# Designing a minibinder against human SETD9

The target is human SET domain-containing protein 9 (SETD9).

Target sequence: MPGRLLRGLWQRWRRYKYRFVPWIALNLSHNPRTLRYVPEESKDKVISDEDVLGTLLKVFQALFLNDFNKQSEILSMLPESVKSKYQDLLAVEHQGVKLLENRHQQQSTFKPEEILYKTLGFSVAQATSSLISAGKGVFVTKGLVPKGAVVSMYPGTVYQKYEPIFFQSIGNPFIFRCLDGVLIDGNDKGISKVVYRSCNGRDRLGPLKMSDSTWLTSEIHNPLAVGQYVNNCSNDRAANVCYQEFDVPAVFPIELKQYLPNIAYSYDKQSPLRCVVLVALRDINQGEELFSNYYTIVS

Starting binder: KVRITIEGSGDDLKASQKIIQISDRAIQIAESLGGEDYIEIRSSGKTWTVKITVEGLSEEDAERFAEQIRKIAEQLGVKVEVTIE

Here is the predicted structure of the unmutated complex.
Amino acid sequence: MPGRLLRGLWQRWRRYKYRFVPWIALNLSHNPRTLRYVPEESKDKVISDEDVLGTLLKVFQALFLNDFNKQSEILSMLPESVKSKYQDLLAVEHQGVKLLENRHQQQSTFKPEEILYKTLGFSVAQATSSLISAGKGVFVTKGLVPKGAVVSMYPGTVYQKYEPIFFQSIGNPFIFRCLDGVLIDGNDKGISKVVYRSCNGRDRLGPLKMSDSTWLTSEIHNPLAVGQYVNNCSNDRAANVCYQEFDVPAVFPIELKQYLPNIAYSYDKQSPLRCVVLVALRDINQGEELFSNYYTIVS
Amino acid sequence: KVRITIEGSGDDLKASQKIIQISDRAIQIAESLGGEDYIEIRSSGKTWTVKITVEGLSEEDAERFAEQIRKIAEQLGVKVEVTIE
Repeated sequence: MPGRLLRGLWQRWRRYKYRFVPWIALNLSHNPRTLRYVPEESKDKVISDEDVLGTLLKVFQALFLNDFNKQSEILSMLPESVKSKYQDLLAVEHQGVKLLENRHQQQSTFKPEEILYKTLGFSVAQATSSLISAGKGVFVTKGLVPKGAVVSMYPGTVYQKYEPIFFQSIGNPFIFRCLDGVLIDGNDKGISKVVYRSCNGRDRLGPLKMSDSTWLTSEIHNPLAVGQYVNNCSNDRAANVCYQEFDVPAVFPIELKQYLPNIAYSYDKQSPLRCVVLVALRDINQGEELFSNYYTIVS
Repeated sequence: KVRITIEGSGDDLKASQKIIQISDRAIQIAESLGGEDYIEIRSSGKTWTVKITVEGLSEEDAERFAEQIRKIAEQLGVKVEVTIE
């Protein structure tokens, strides 16, 4: 009788402890599945923050330029310091836009996954997992992923460790807990989906989006933003990627923020935006599924 | 535009699960009708408020959507406010 009552109370406590910080010190519960997290030993980074930033800027710049005629309209509303970076391209595009304004249409934009391949030498996509009952997984669809490459990003709404997360956390297997207690809700359905879109709408500067919402759709503009579907490793499937946390620096180009698959839940510009990338632990061949080593808090 | 407001107590887990159920149904129905939905979740003390706004529905679809939500709320025993603007 005492053990059954204690187990029931303990399971309820385990499900809600991260919603009501400071209960972290009472983490005596074994395997709750409501949160993903990595062990403290994983704080050692495989690559530098500068390498992460450089990779993201390279990919996002390529995505931006691939659709430049639509971006030139957005650039017209931004400070001259931003527009001057694209001054030569704006002059050439202005000549081409003049023809397009006479009903000509530019035809040669590439799909985002092709841009990823041209930029990094590989592409990834979600598909049915090779693991039975795991649902979706993430696969290398083209090329070779070298060890140390940024392969994916964990999308979702970012909650600071003091922010309450309640309805979003109930029955949600896509909540990722960062080492310092920051949470990322990577669920692309239901309340979580709409929360993300609502925050994106809140933070828009006219036509300029401050985050990517297309990871919630079937037509993803940032092909890295599939990391919530990377499955946990097992004895039969060794991990080939790891999670690495990255704070977006203040100098991040405003015109490229539209590709970040993360947005802060509260409008607090005092804290940097947390992102999580997945980094290759070894060379990963075309056709392989990605697997990470993480612990899931389960109830 | 249709606005749904739902209130509940944070220390009543069964009531909270019902609020999640109706919110998920409202989102699913609104999106199936081609509506664009937005959500705001607030707390004040022990009270949690969910506000769902749906735009882009025809007047006929907005009325049918609102009636469907009120019916689901009655079936679940959840108090909701639904307004059409």

All structures and binding outcomes here are predictions drawn from a modelled interface, not measurements.

1. Problem: In the binder's first helix, Ser23 touches target Ile191, and Glu31 forms salt bridges with target Lys193 and Arg197. What does S23V+E31D do? Solution: The variant ranks about level with the start, which remains the running best. Val23 still meets Ile191, while the shorter Asp31 only grazes Arg197. Either the bridges matter little or the two changes offset each other.

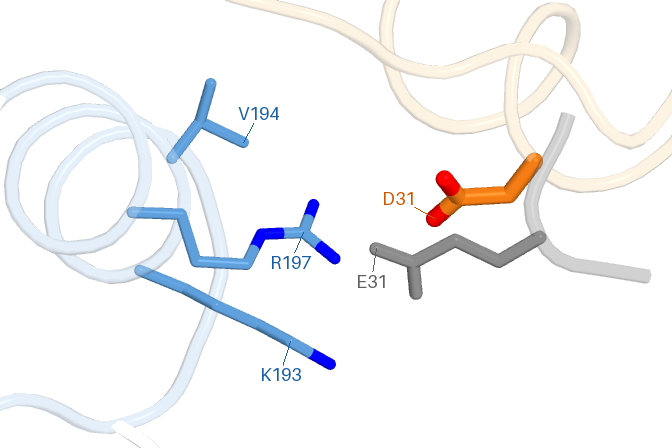
E31D beside target Lys193, Val194 and Arg197, with the old side chain gray, the new one orange and target residues blue. These views use one predicted model apiece and draw its polar contacts as dashes; a bond that most other predictions lack is treated as absent in the text.

2. Problem: On the same helix, Ser16 lies against target Phe166 and Phe167, and Ile27 against target Ile191 and Val194. How does S16Y+I27W fare? Solution: It ranks worse and is dropped. The binder cannot be placed reliably. The bulky rings may crowd the interface, but neither can be blamed alone.

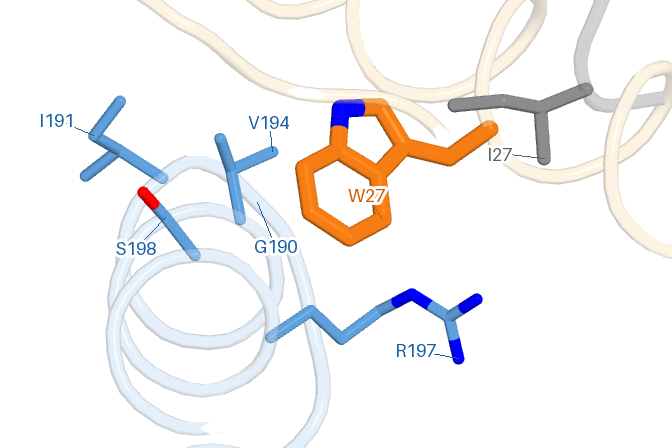
I27W with target Ile191, Val194 and their neighbours.

3. Problem: Binder Gln17, also on this helix, has no steady partner, while Ser23 touches target Ile191. What follows from Q17L+S23I? Solution: The pair ranks better and becomes the running best. Leu17 brushes target Ile170, and Ile23 rests on Ile191. Nonpolar side chains plausibly suit these nonpolar partners, though the credit cannot be divided.

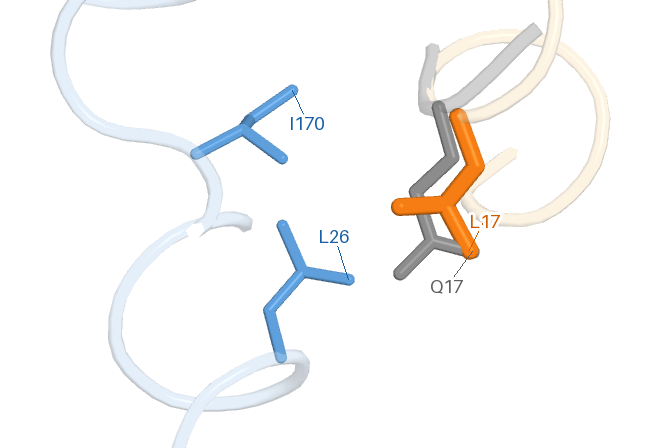
Q17L near target Leu26 and Ile170, with the old binder laid onto the new pose.

4. Problem: Tyr38, on the binder's second strand, leans on target Ser198. Does Y38T matter? Solution: The ranking hardly moves, so tyrosine stays. Thr38 lightly contacts target Val194 and Ser198, and contacts appear elsewhere, including binder Leu13 with target Phe166. The ring seems dispensable.

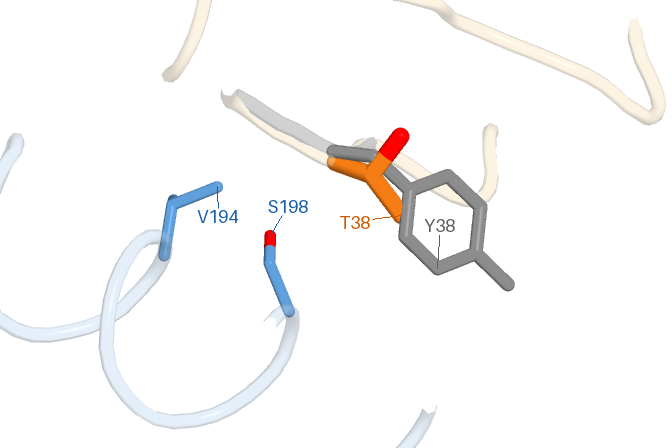
Y38T with target Val194 and Ser198.

5. Problem: Ile20, in the binder's first helix, sits against target Phe167 and Ile170. What does I20E do? Solution: This variant ranks worse and is set aside. No dependable arrangement of the complex emerges. A negative charge probably sheds water here without finding a partner in return.

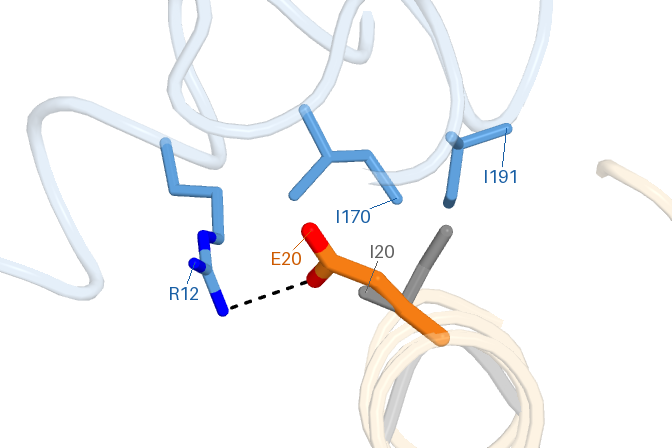
I20E near target Arg12, Ile170 and Ile191, with the old binder laid onto the new pose.

6. Problem: Binder Ile20 therefore still meets target Phe167 and Ile170. How does I20R compare? Solution: It ranks far better and is carried forward. Arg20 keeps both contacts and hydrogen-bonds to the backbone of both residues. Its long stem likely stands in for isoleucine, while its tip donates hydrogen bonds to carbonyl oxygens, which glutamate's carboxylate cannot do.

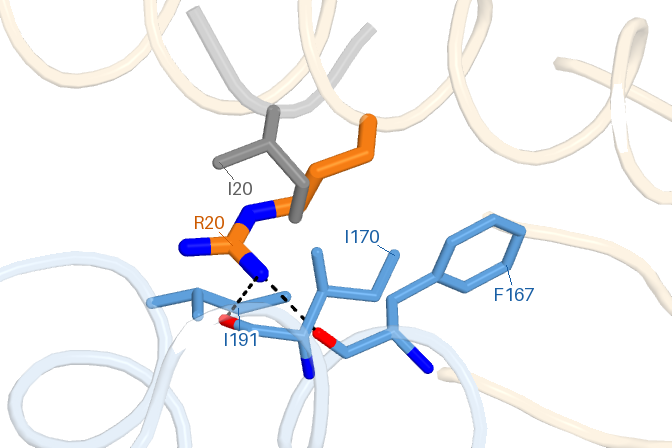
I20R with target Phe167, Ile170 and Ile191.

7. Problem: In the new running best, Ser16 touches target Trp23. What comes of S16L? Solution: The two designs rank about the same, and serine is kept. Leu16 contacts target Phe167 instead, perhaps trading one contact for another of similar worth.

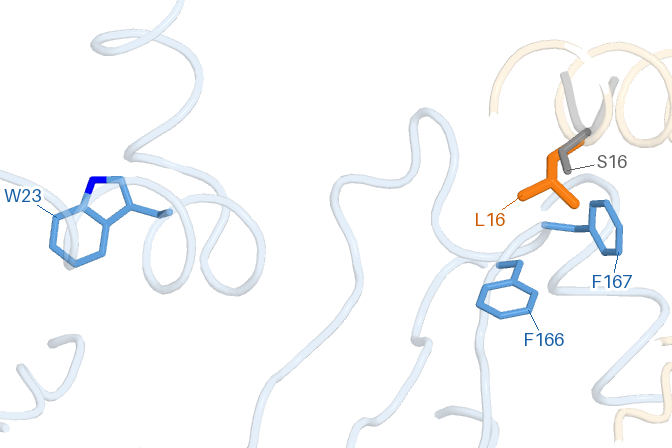
S16L with target Trp23, Phe166 and Phe167.

8. Problem: With binder Ser16 still beside target Trp23, what does S16Q do? Solution: The result is roughly a tie, and the change is not adopted. Gln16 lies against target Tyr18 and hydrogen-bonds to its backbone, and binder Asp11 and Leu13 also reach Tyr18. Binder Asp37 loses a backbone hydrogen bond to target Arg197, which may cancel these gains.

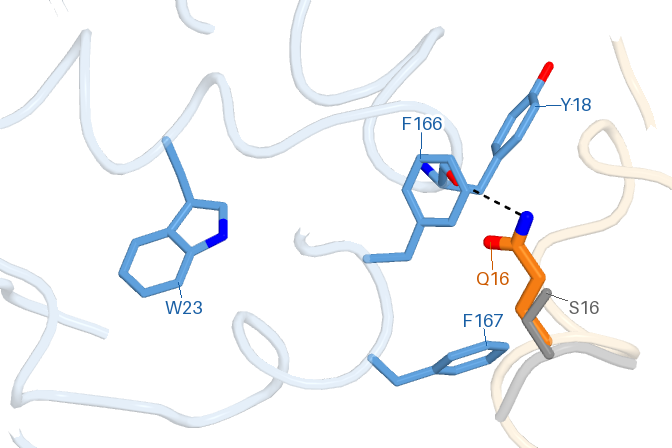
S16Q with target Tyr18, Trp23, Phe166 and Phe167.

9. Problem: S16N puts a shorter amide where the binder's serine meets target Trp23. How does it rank? Solution: About even, leaving the running best as it is. Asn16 touches target Trp23 and Phe166, and binder Glu36 pairs with target Arg197. Binder Trp48 gains target Phe20 but loses Phe167, so gains and losses may balance.

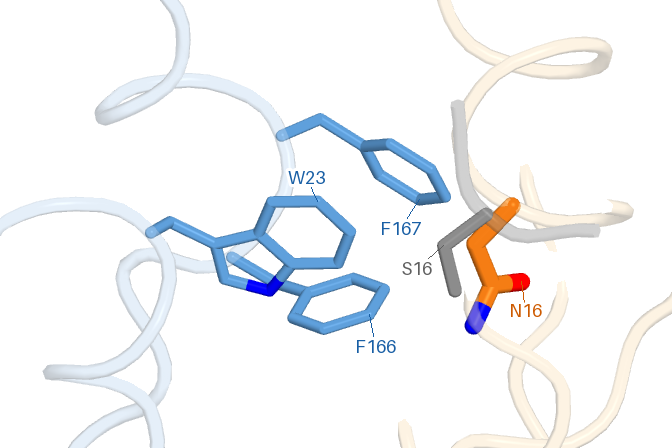
S16N with target Trp23, Phe166 and Phe167.

10. Problem: S16M replaces the same serine, next to target Trp23, with a long nonpolar side chain. What happens? Solution: The variant ranks better and takes over as the running best. Met16 contacts both target Phe166 and Phe167. Its flexible, unbranched chain probably fits across the two rings, whereas leucine and asparagine each reach only one and polar glutamine turns elsewhere.

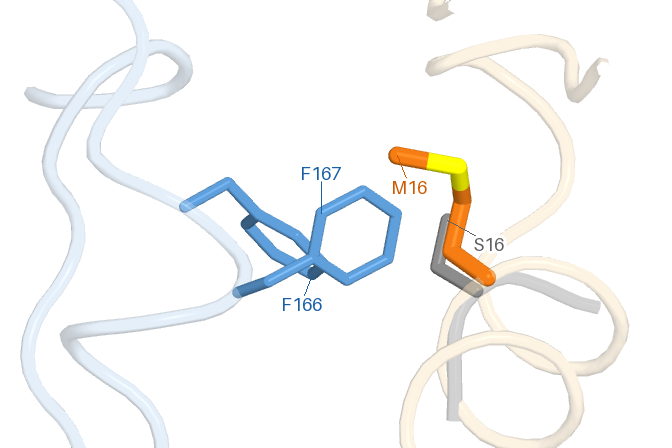
S16M near target Phe166 and Phe167, with the old binder laid onto the new pose.

11. Problem: Binder Leu17 only skims target Ile170. What is the effect of L17W? Solution: The rank is essentially unchanged, and leucine remains. Trp17 spreads over target Leu26, His30 and Ile170, and further contacts form elsewhere. These additions do not explain the flat result.

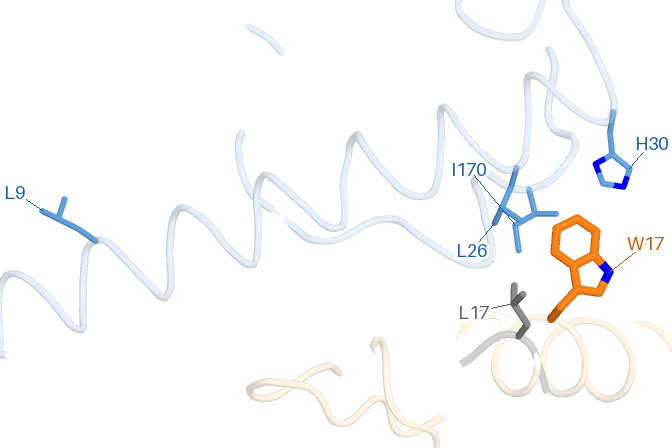
L17W with target Leu9, Leu26, His30 and Ile170.

12. Problem: Ile41, on the binder's second strand, presses against target Phe167 and makes a backbone hydrogen bond to target Tyr265. What does I41A do? Solution: It ranks far worse, so isoleucine stays. Ala41 keeps the hydrogen bond but meets target Phe166 as the binder shifts. Binder Met16, Ile19 and Trp48 lose contact with target Phe166, Phe167 and Pro164, respectively. Isoleucine's bulk appears to hold the surrounding interface in register.

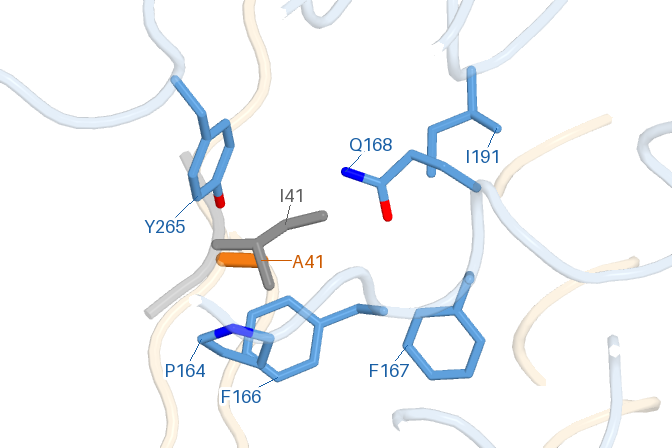
I41A with target Phe166, Phe167, Tyr265 and nearby residues.

13. Problem: Asp37, on the binder's second strand, touches target Val194 and forms a salt bridge with Arg197. Trp48, on its third strand, covers target Pro164, Phe166 and Phe167. How does D37I+W48F fare? Solution: It ranks on a par with the running best and is not kept. Ile37 retains only Val194, and Phe48 meets target Tyr18 and Pro164. Binder Glu31 also loses its bridge, and Ile39 parts from target Ile191 and Val195. The contacts leave unclear why this costs so little.

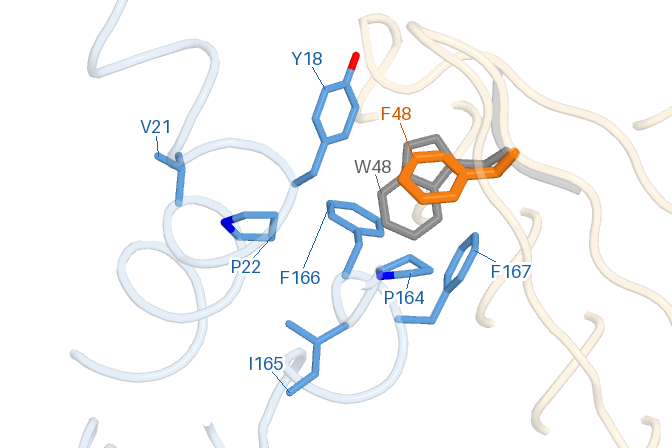
W48F with target Tyr18, Pro164, Phe166, Phe167 and their neighbours.

14. Problem: On the binder's first helix, Leu13 touches target Phe166, and Arg20 hydrogen-bonds to the backbone of target Phe167 and Ile170. What follows from L13W+R20M? Solution: The pair ranks worse and is discarded. Trp13 makes only glancing contact with Phe166, while Met20 lies against target Phe167, Ile170 and Ile191 without the hydrogen bonds. Their loss is a likely cause, although Trp13 may contribute.

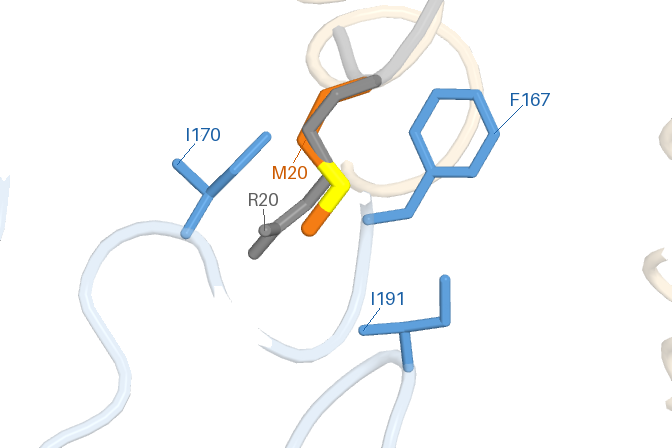
R20M with target Phe167, Ile170 and Ile191.

The best design overall is variant 10, which carries S16M+Q17L+I20R+S23I. It ranks far better than the start, and its interface is predicted with confidence.

Final binder: KVRITIEGSGDDLKAMLKIRQIIDRAIQIAESLGGEDYIEIRSSGKTWTVKITVEGLSEEDAERFAEQIRKIAEQLGVKVEVTIE

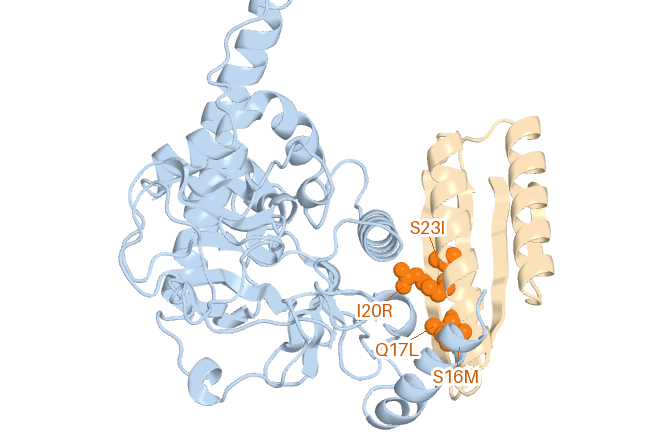
The final complex, with the target pale blue, the binder pale orange and side chains that differ from the start as orange spheres.

The predictions favor a binder that covers target Phe166 and Phe167 with nonpolar side chains. Binder Met16 spans both rings and Ile41 supplies bulk against Phe167, with Leu13, Ile19, Trp48 and Val50 completing the cover. At binder position 20 they favor arginine, which combines packing with hydrogen bonds to the target backbone. Aliphatic residues at binder positions 23, 27 and 39 cover the neighbouring target patch around Ile191 and Val194, although none is tested alone.

Binder positions 17 and 38 look tolerant, phenylalanine seems acceptable at 48, and the salt bridges to target Arg197 appear less important. The predictions argue against shrinking binder Ile41 to alanine, placing an acid at 20, combining Trp13 with Met20, or putting large aromatic rings at 16 and 27 together.